Mutating an antibody Fv against a bacterial sorting-domain protein

The starting design is an antibody Fv that sits across the strands and adjoining loops of a bacterial secretion system C-terminal sorting domain-containing protein.

Target sequence: MADAKDNNVFNNFELYQNYPNPFNPTTTVRFFMKEEGNVKLEVYNMLGEKLLDLLDERMSEGNHEVLVDAGNLASGVYIYRLNVNNTFAIAKTMTLLK

Starting design: VH: QVQLVQSGAEVKKPGASVKVSCKASGYDFTEYNQHWVRQAPGQGLEYMGWIFPDGLLINYAQKFQGRVTMTRDTSISTVYMEVRRLRSDDTAVYYCATYINHTAVWGQGTLVTVSS VL: DIVMTQSPSSLSASVGDRVTITCRASQNIGDNLHWYQHEPGKAPKLLIYAADKLAGGVTSRFSGSGSGTDFTLTISTLQPEDFATYYCLQAMQLNLTFGGGTKVDIK

Modelled complex:
Amino acid sequence: MADAKDNNVFNNFELYQNYPNPFNPTTTVRFFMKEEGNVKLEVYNMLGEKLLDLLDERMSEGNHEVLVDAGNLASGVYIYRLNVNNTFAIAKTMTLLK
Amino acid sequence: QVQLVQSGAEVKKPGASVKVSCKASGYDFTEYNQHWVRQAPGQGLEYMGWIFPDGLLINYAQKFQGRVTMTRDTSISTVYMEVRRLRSDDTAVYYCATYINHTAVWGQGTLVTVSS
Amino acid sequence: DIVMTQSPSSLSASVGDRVTITCRASQNIGDNLHWYQHEPGKAPKLLIYAADKLAGGVTSRFSGSGSGTDFTLTISTLQPEDFATYYCLQAMQLNLTFGGGTKVDIK
Repeated sequence: MADAKDNNVFNNFELYQNYPNPFNPTTTVRFFMKEEGNVKLEVYNMLGEKLLDLLDERMSEGNHEVLVDAGNLASGVYIYRLNVNNTFAIAKTMTLLK
Repeated sequence: QVQLVQSGAEVKKPGASVKVSCKASGYDFTEYNQHWVRQAPGQGLEYMGWIFPDGLLINYAQKFQGRVTMTRDTSISTVYMEVRRLRSDDTAVYYCATYINHTAVWGQGTLVTVSS
Repeated sequence: DIVMTQSPSSLSASVGDRVTITCRASQNIGDNLHWYQHEPGKAPKLLIYAADKLAGGVTSRFSGSGSGTDFTLTISTLQPEDFATYYCLQAMQLNLTFGGGTKVDIK
């Protein structure tokens, strides 16, 4: 039997690339939860300043989508970070082109 | 009080490596980028790269790609920046910095001298 | 990488003078331009963020302007503590870059 631990590590939590990217001024961030957990989804600028708190709540298993409205942000590259249960984190970048 | 404290000055020979530590205190280490900048004698500031400690997102400036490695130990709020295959022109003061509440906080700097 | 070109590379001025320093980006960076002051022997200090916003604890003698590719730092009334080197920094891309610096010396 294949090691279920390897499959769970591979599929536990995923953060997908935002779409559209580049975007103006809205984009969708998708992520996957293998099991329910406490989720933070946050946006940072390249200096590292947190600009948006998109989610801070308990989320069920499955796929989730969050609309990001960056209307008040300048063009540039931004970091978005998924944090689950304060123990797992994934970050990616997105490009705002106004 | 937000503070970044760096390890002490080092003298190295060409070809060696150096690892500079930067310990953060007074803020949530996991929520802010840490930036690395150096200044060679008589030169301007040179950007080296940044690390986002939570989530393992790291970017190195192209000049340093392949020679610089950043790691972190979140249990002691510390980032390590290593430069490998040192050359004499790597002699510089190395700074870590973070940007919090529209203010930049810098470490005190670490002089690394590379000489034969 | 985005190239940041500062001018002048150096200048001489007297206490009380108005000083203007420019920074030009090789491509449009919106307002992703930050200004630093650096005295030898000290860590750099953030003066202006996001092109025109004053950093915390910075005297209002400093101001920034511009967007896109052309940016200006102004010191309205130069003080003895302002003799330093000034750098612009772009944070538009993953790889941040500094300008070459402008040294402000006493005349």

All structures and outcomes here are computed predictions, not experimental measurements. Residues are numbered sequentially along each chain, not by an antibody scheme.

The target's loop residue Leu47 lies among heavy-chain Asn33, His35 and Tyr99 and light-chain His34 and Ala91. CDR-H2 covers the target strands around Tyr44, Ile79 and Arg81, while CDR-L3 pairs with the backbone of target Val77. Each candidate is made from the parent sequence, the best design so far, and its mutations carry forward only where stated.

1. Heavy-chain F52E/G55Y replaces a phenylalanine resting on target Tyr44 and Arg81 and a glycine with no steady contact. Against the parent sequence, the candidate is predicted to be far worse. It has no reliable pose. Trading an aromatic face for a charge may be costly, as may enlarging a loop glycine.

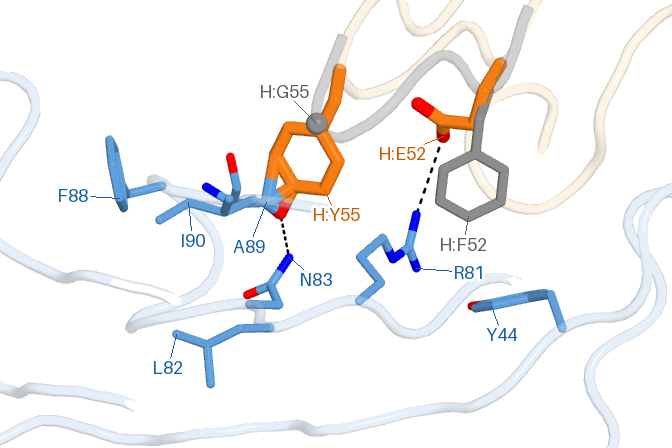
Heavy-chain F52E/G55Y near target Tyr44, Arg81 and Ala89, with old side chains gray, new ones orange and target residues blue. Each close-up shows one of several predicted models, with close polar atoms joined by dashes; the description keeps to bonds found in a majority of the models.

2. Light-chain Q93L changes a glutamine that grazes target Met46 and Val77. Per the model, binding moves neither up nor down appreciably. Leucine grazes the same residues, and light-chain Leu94 loses contact with target Thr93. The position seems too peripheral to reward added hydrophobicity.

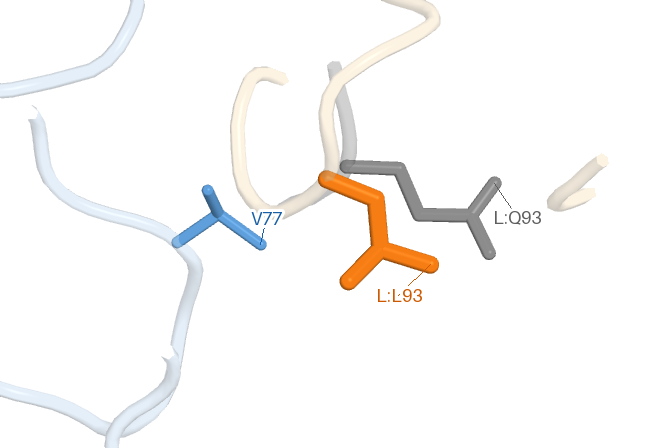
Light-chain Q93L beside target Val77.

3. Heavy-chain F52L alters only the ring lying against target Tyr44 and Arg81. Following this mutation, the complex is predicted to be less stable. The Fv cannot be placed with confidence. A flat ring probably suits tyrosine and arginine neighbors better than a branched aliphatic group does.

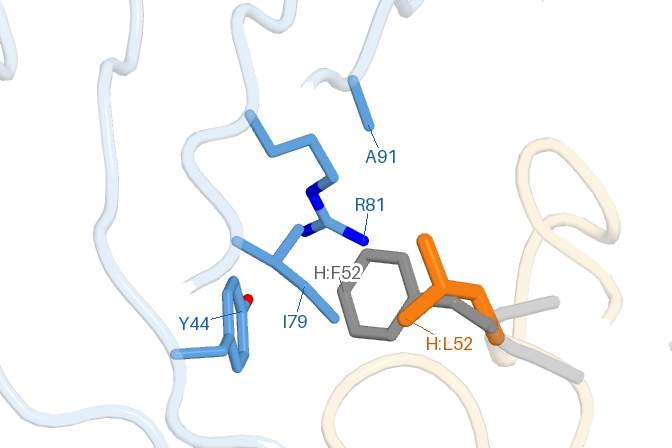
Heavy-chain F52L with target Tyr44, Ile79 and Arg81.

4. Heavy-chain E31W/G55V replaces a glutamate salt-bridged to target Lys50 and a glycine that has no regular partner. The prediction is worse than for the parent sequence. No dependable pose emerges, so the lost charge pair, the bulky tryptophan and a strained loop all remain possible causes.

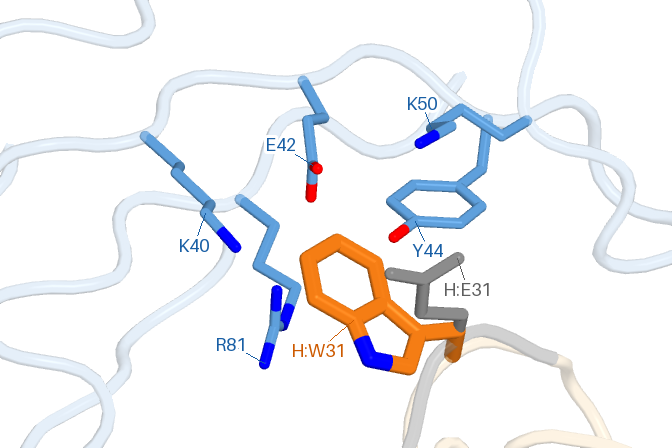
Heavy-chain E31W near target Glu42, Tyr44 and Lys50.

5. Heavy-chain L57A shortens a leucine contacting target Ile79 and Ala91, while light-chain L96I reshapes one that skims target Met46 and Leu47. Modelled binding moves downward. The pose is uncertain. Reduced hydrophobic cover over the strands is a plausible cause, but neither mutation is tested alone.

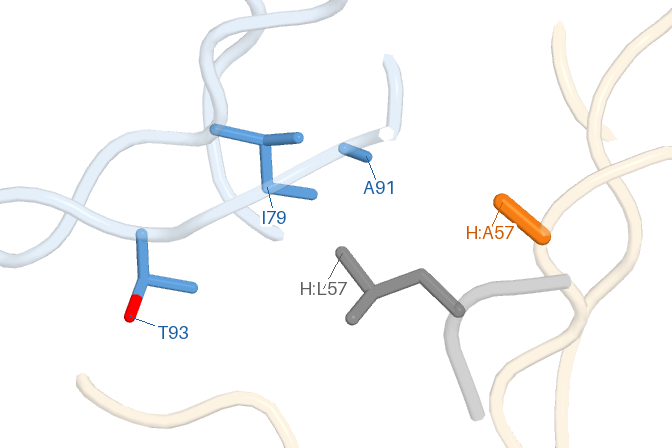
Heavy-chain L57A with target Ile79, Ala91 and Thr93.

6. Heavy-chain D54A removes an aspartate that pairs with target Arg81 and touches Ala89, while light-chain D31E lengthens one just reaching target Ala74. The computed complex is about equally stable. Alanine rests against Arg81, and the new glutamate only brushes Ala74. Heavy-chain Glu31 now forms a salt bridge with target Arg81, which may compensate for the missing one.

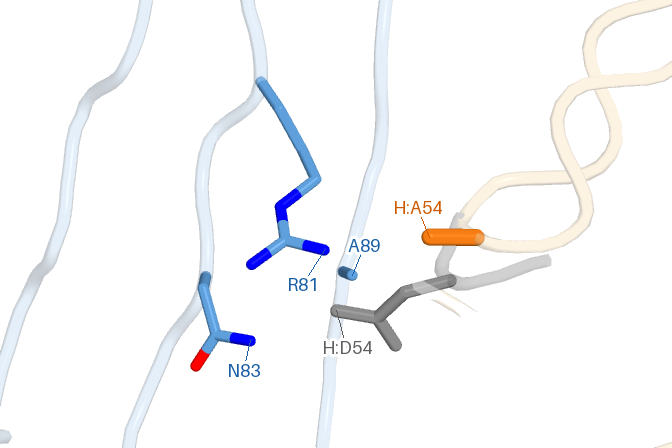
Heavy-chain D54A near target Arg81, Asn83 and Ala89.

7. Heavy-chain T30S/N33F changes a threonine without a steady contact and an asparagine lying against target Leu47 and Gly48. The candidate is predicted to be better and becomes the parent sequence. The phenylalanine meets target Tyr44, Gly48 and Ile79 and forms a backbone hydrogen bond with Gly48. The pose shifts, bringing heavy-chain Leu56 onto target Thr87 and Ala89 but breaking hydrogen bonds to target Glu49 and Ser75. Since the serine finds no partner, burial of the ring is the likelier cause, though it is not isolated.

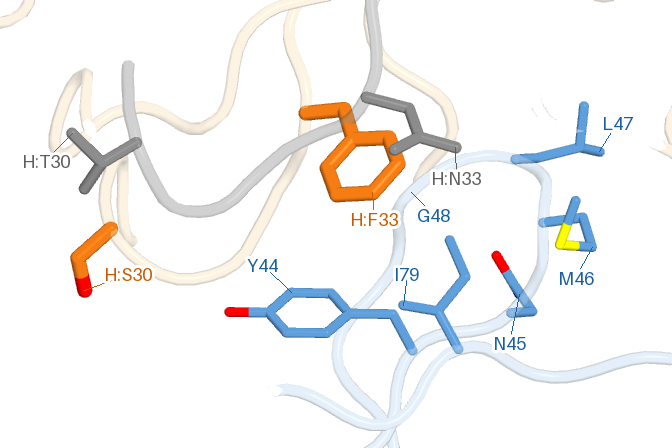
Heavy-chain T30S/N33F with target Tyr44, Gly48 and Ile79.

8. Light-chain N32H/M92Y replaces an asparagine now grazing target Gly76 and Val77 and a methionine resting on Val77. Per the model, binding moves upward, and both mutations are kept. Histidine hydrogen-bonds to the backbone of target Ser75, while tyrosine covers Ser75 and Gly76 and pairs with Val77 through its backbone. Together they appear to restore contacts that the shifted pose had loosened.

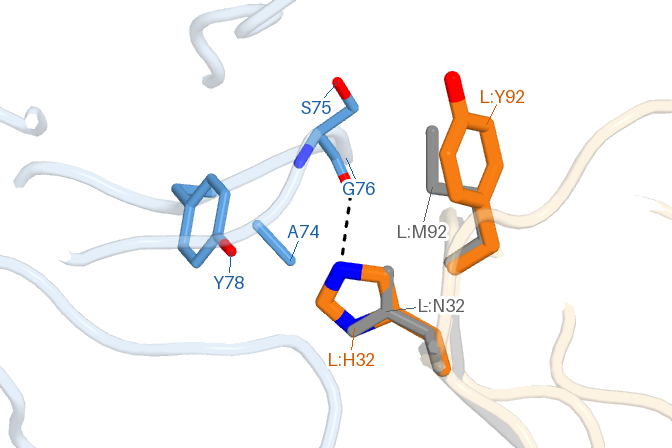
Light-chain N32H/M92Y near target Ser75 and Gly76, with the earlier binder laid onto the new pose.

9. Light-chain Y92K exchanges the ring over target Ser75 and Gly76 for a flexible, charged side chain. The complex is predicted to be less stable. Lysine retains the Gly76 contact and the backbone bond to Val77 but leaves Ser75, and light-chain Gln93 no longer packs against target Val77. This loop probably needs a broad covering surface as well as backbone pairing.

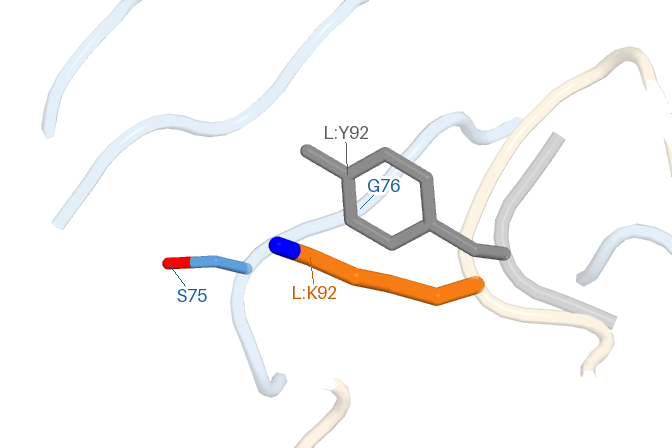
Light-chain Y92K beside target Ser75 and Gly76.

10. Heavy-chain F33D puts an acid in place of the ring contacting target Gly48 and Ile79. The computed result is far worse than the parent sequence. Aspartate makes only glancing contact with target Met46, Leu47 and Gly48. It likely leaves a gap and places a charge in nonpolar surroundings.

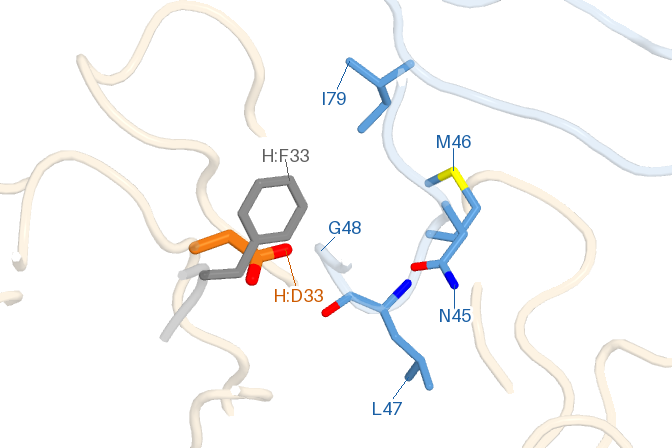
Heavy-chain F33D with target Met46, Leu47, Gly48 and Ile79.

11. Heavy-chain Y99N replaces a tyrosine lying on target Leu47 and Glu49, and light-chain Q93Y a glutamine against target Val77. Predicted binding moves downward. Both new residues keep those partners, and the asparagine adds a hydrogen bond to the Leu47 backbone. That bond may not repay the lost aromatic surface, although the light-chain tyrosine could also be responsible.

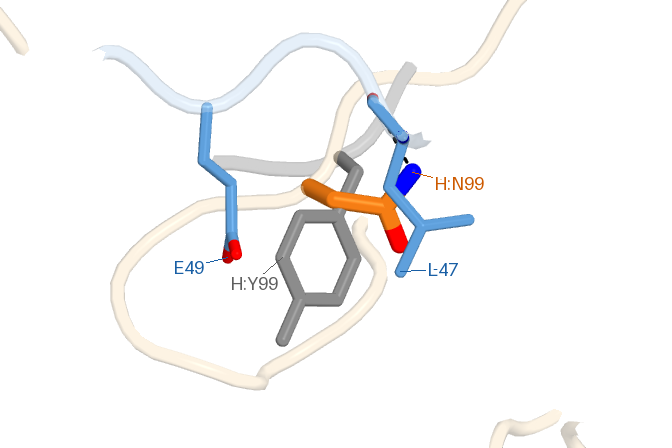
Heavy-chain Y99N beside target Leu47 and Glu49.

12. Light-chain G30S adds a small side chain where glycine has no lasting target contact. Following this mutation, the modelled complex is more stable, and the candidate becomes the parent sequence. Serine touches target Ser75 and hydrogen-bonds to its backbone, probably securing the edge of the interface.

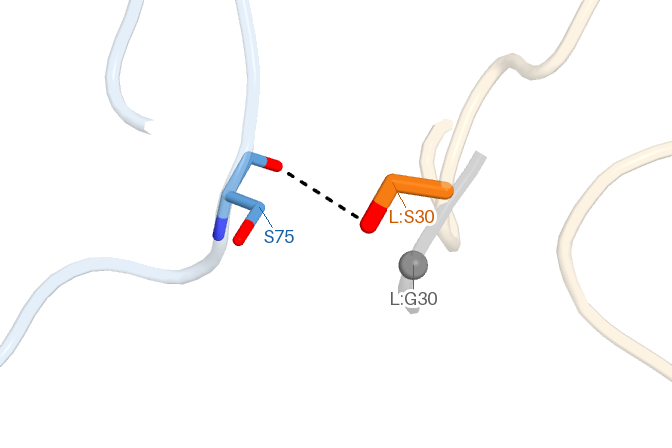
Light-chain G30S beside target Ser75.

13. Light-chain S30T/L94G changes that serine, bonded to target Ser75, and a leucine contacting target Met1 and Met46. The candidate is predicted to be worse. Threonine keeps the hydrogen bond but loses the packing, and glycine scarcely reaches Met46. Lost hydrophobic contact seems a likely cost, though either mutation could contribute.

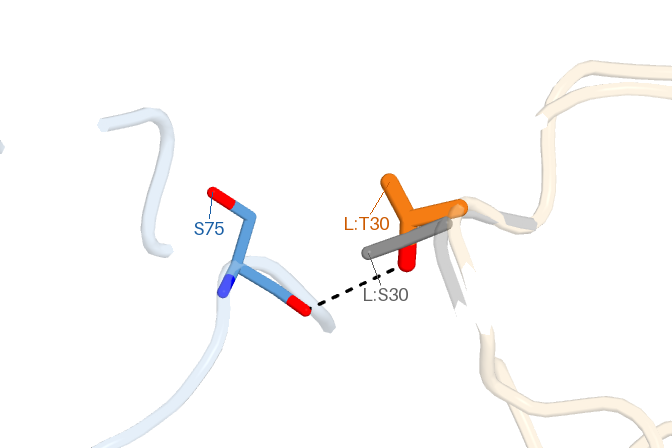
Light-chain S30T beside target Ser75.

14. Heavy-chain Y99F removes the hydroxyl from the ring on target Leu47 and Glu49, while light-chain L96F enlarges a leucine skimming target Met46 and Leu47. Per the model, binding moves sharply downward. The heavy-chain ring keeps its partners, the light-chain ring meets Met46, and light-chain Gln93 loses its packing against target Val77. These contacts do not explain so large a drop; crowding or the missing hydroxyl might.

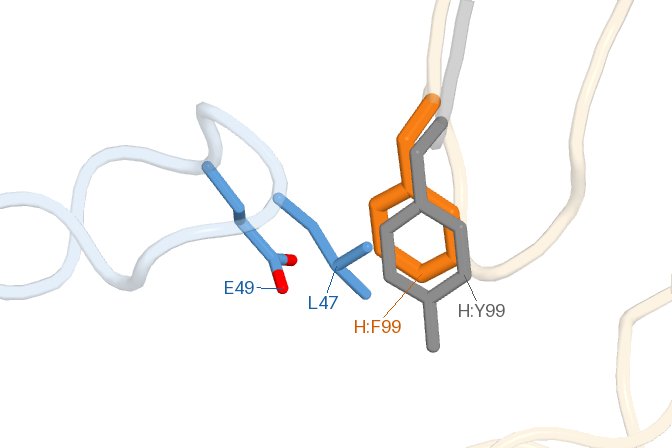
Heavy-chain Y99F with target Leu47 and Glu49.

15. Light-chain D31G removes an aspartate that only brushes target Ala74. The complex is predicted to be less stable. Glycine has no steady contact, but so little is lost directly that the cause may instead be a more flexible CDR-L1.

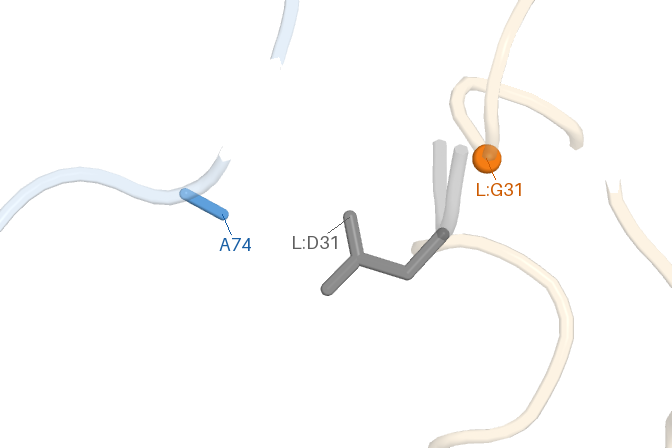
Light-chain D31G near target Ala74.

16. Heavy-chain F33Y adds a hydroxyl to the ring set against target Tyr44, Gly48 and Ile79. Relative to the parent sequence, the prediction is worse. Tyrosine keeps these partners and also reaches target Leu47, so contacts alone give no explanation. Burying a polar group here may carry a desolvation cost.

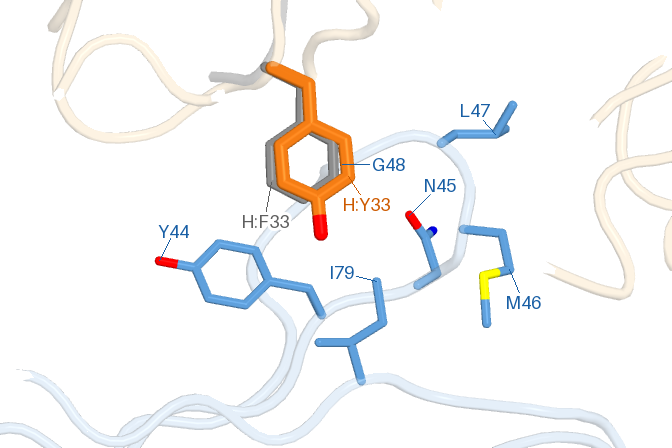
Heavy-chain F33Y with target Tyr44, Leu47, Gly48 and Ile79.

17. Light-chain Q93N shortens the amide side chain resting on target Val77. Computed binding moves upward, and the mutation is kept. Asparagine stays against Val77, while light-chain Leu94 gains contact with target Ile79 and Thr93. The shorter residue may help CDR-L3 settle onto the strands.

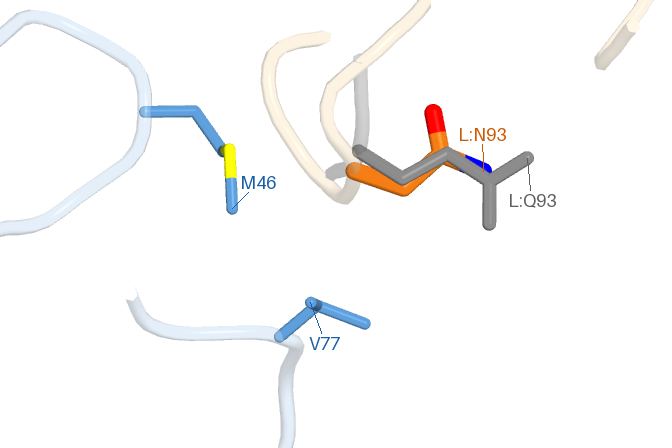
Light-chain Q93N near target Met46 and Val77.

The best design overall is candidate 17, which carries heavy-chain T30S/N33F and light-chain G30S/N32H/M92Y/Q93N. It is predicted to be far better than the starting design, and its interface is modelled with confidence.

Final design: VH: QVQLVQSGAEVKKPGASVKVSCKASGYDFSEYFQHWVRQAPGQGLEYMGWIFPDGLLINYAQKFQGRVTMTRDTSISTVYMEVRRLRSDDTAVYYCATYINHTAVWGQGTLVTVSS VL: DIVMTQSPSSLSASVGDRVTITCRASQNISDHLHWYQHEPGKAPKLLIYAADKLAGGVTSRFSGSGSGTDFTLTISTLQPEDFATYYCLQAYNLNLTFGGGTKVDIK

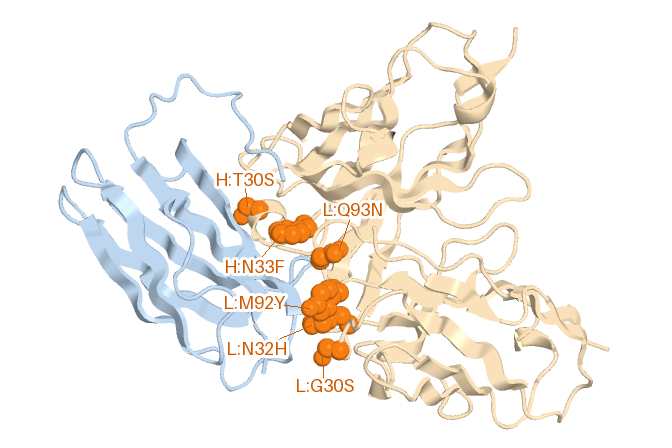
The whole final complex, with the target pale blue, the binder pale orange and side chains that differ from the start as orange spheres.

The predictions favor a binder that encloses target Leu47, here with heavy-chain His35 and Tyr99 and light-chain His34 and Ala91, and covers the neighboring strands with nonpolar surface. The clearest preferences are for phenylalanine at heavy-chain position 33, against target Tyr44, Gly48 and Ile79, and at heavy-chain position 52, against target Tyr44 and Arg81. Leucines at heavy-chain 57 and light-chain 94 also appear useful, though each is changed only in a pair. The salt bridge from heavy-chain Asp54 seems dispensable when another acid can reach target Arg81.

Along target Ser75 to Val77, the predictions favor hydrogen bonds to the backbone combined with close packing. The light chain supplies these through a small polar Ser30, His32, an aromatic Tyr92 and a short amide, Asn93.

The models disfavor an acid or a hydroxyl at heavy-chain 33, leucine at heavy-chain 52, lysine at light-chain 92 and glycine at light-chain 31. Replacing heavy-chain Gly55, heavy-chain Tyr99 or light-chain Leu96 also warrants caution, although that evidence comes only from paired mutations.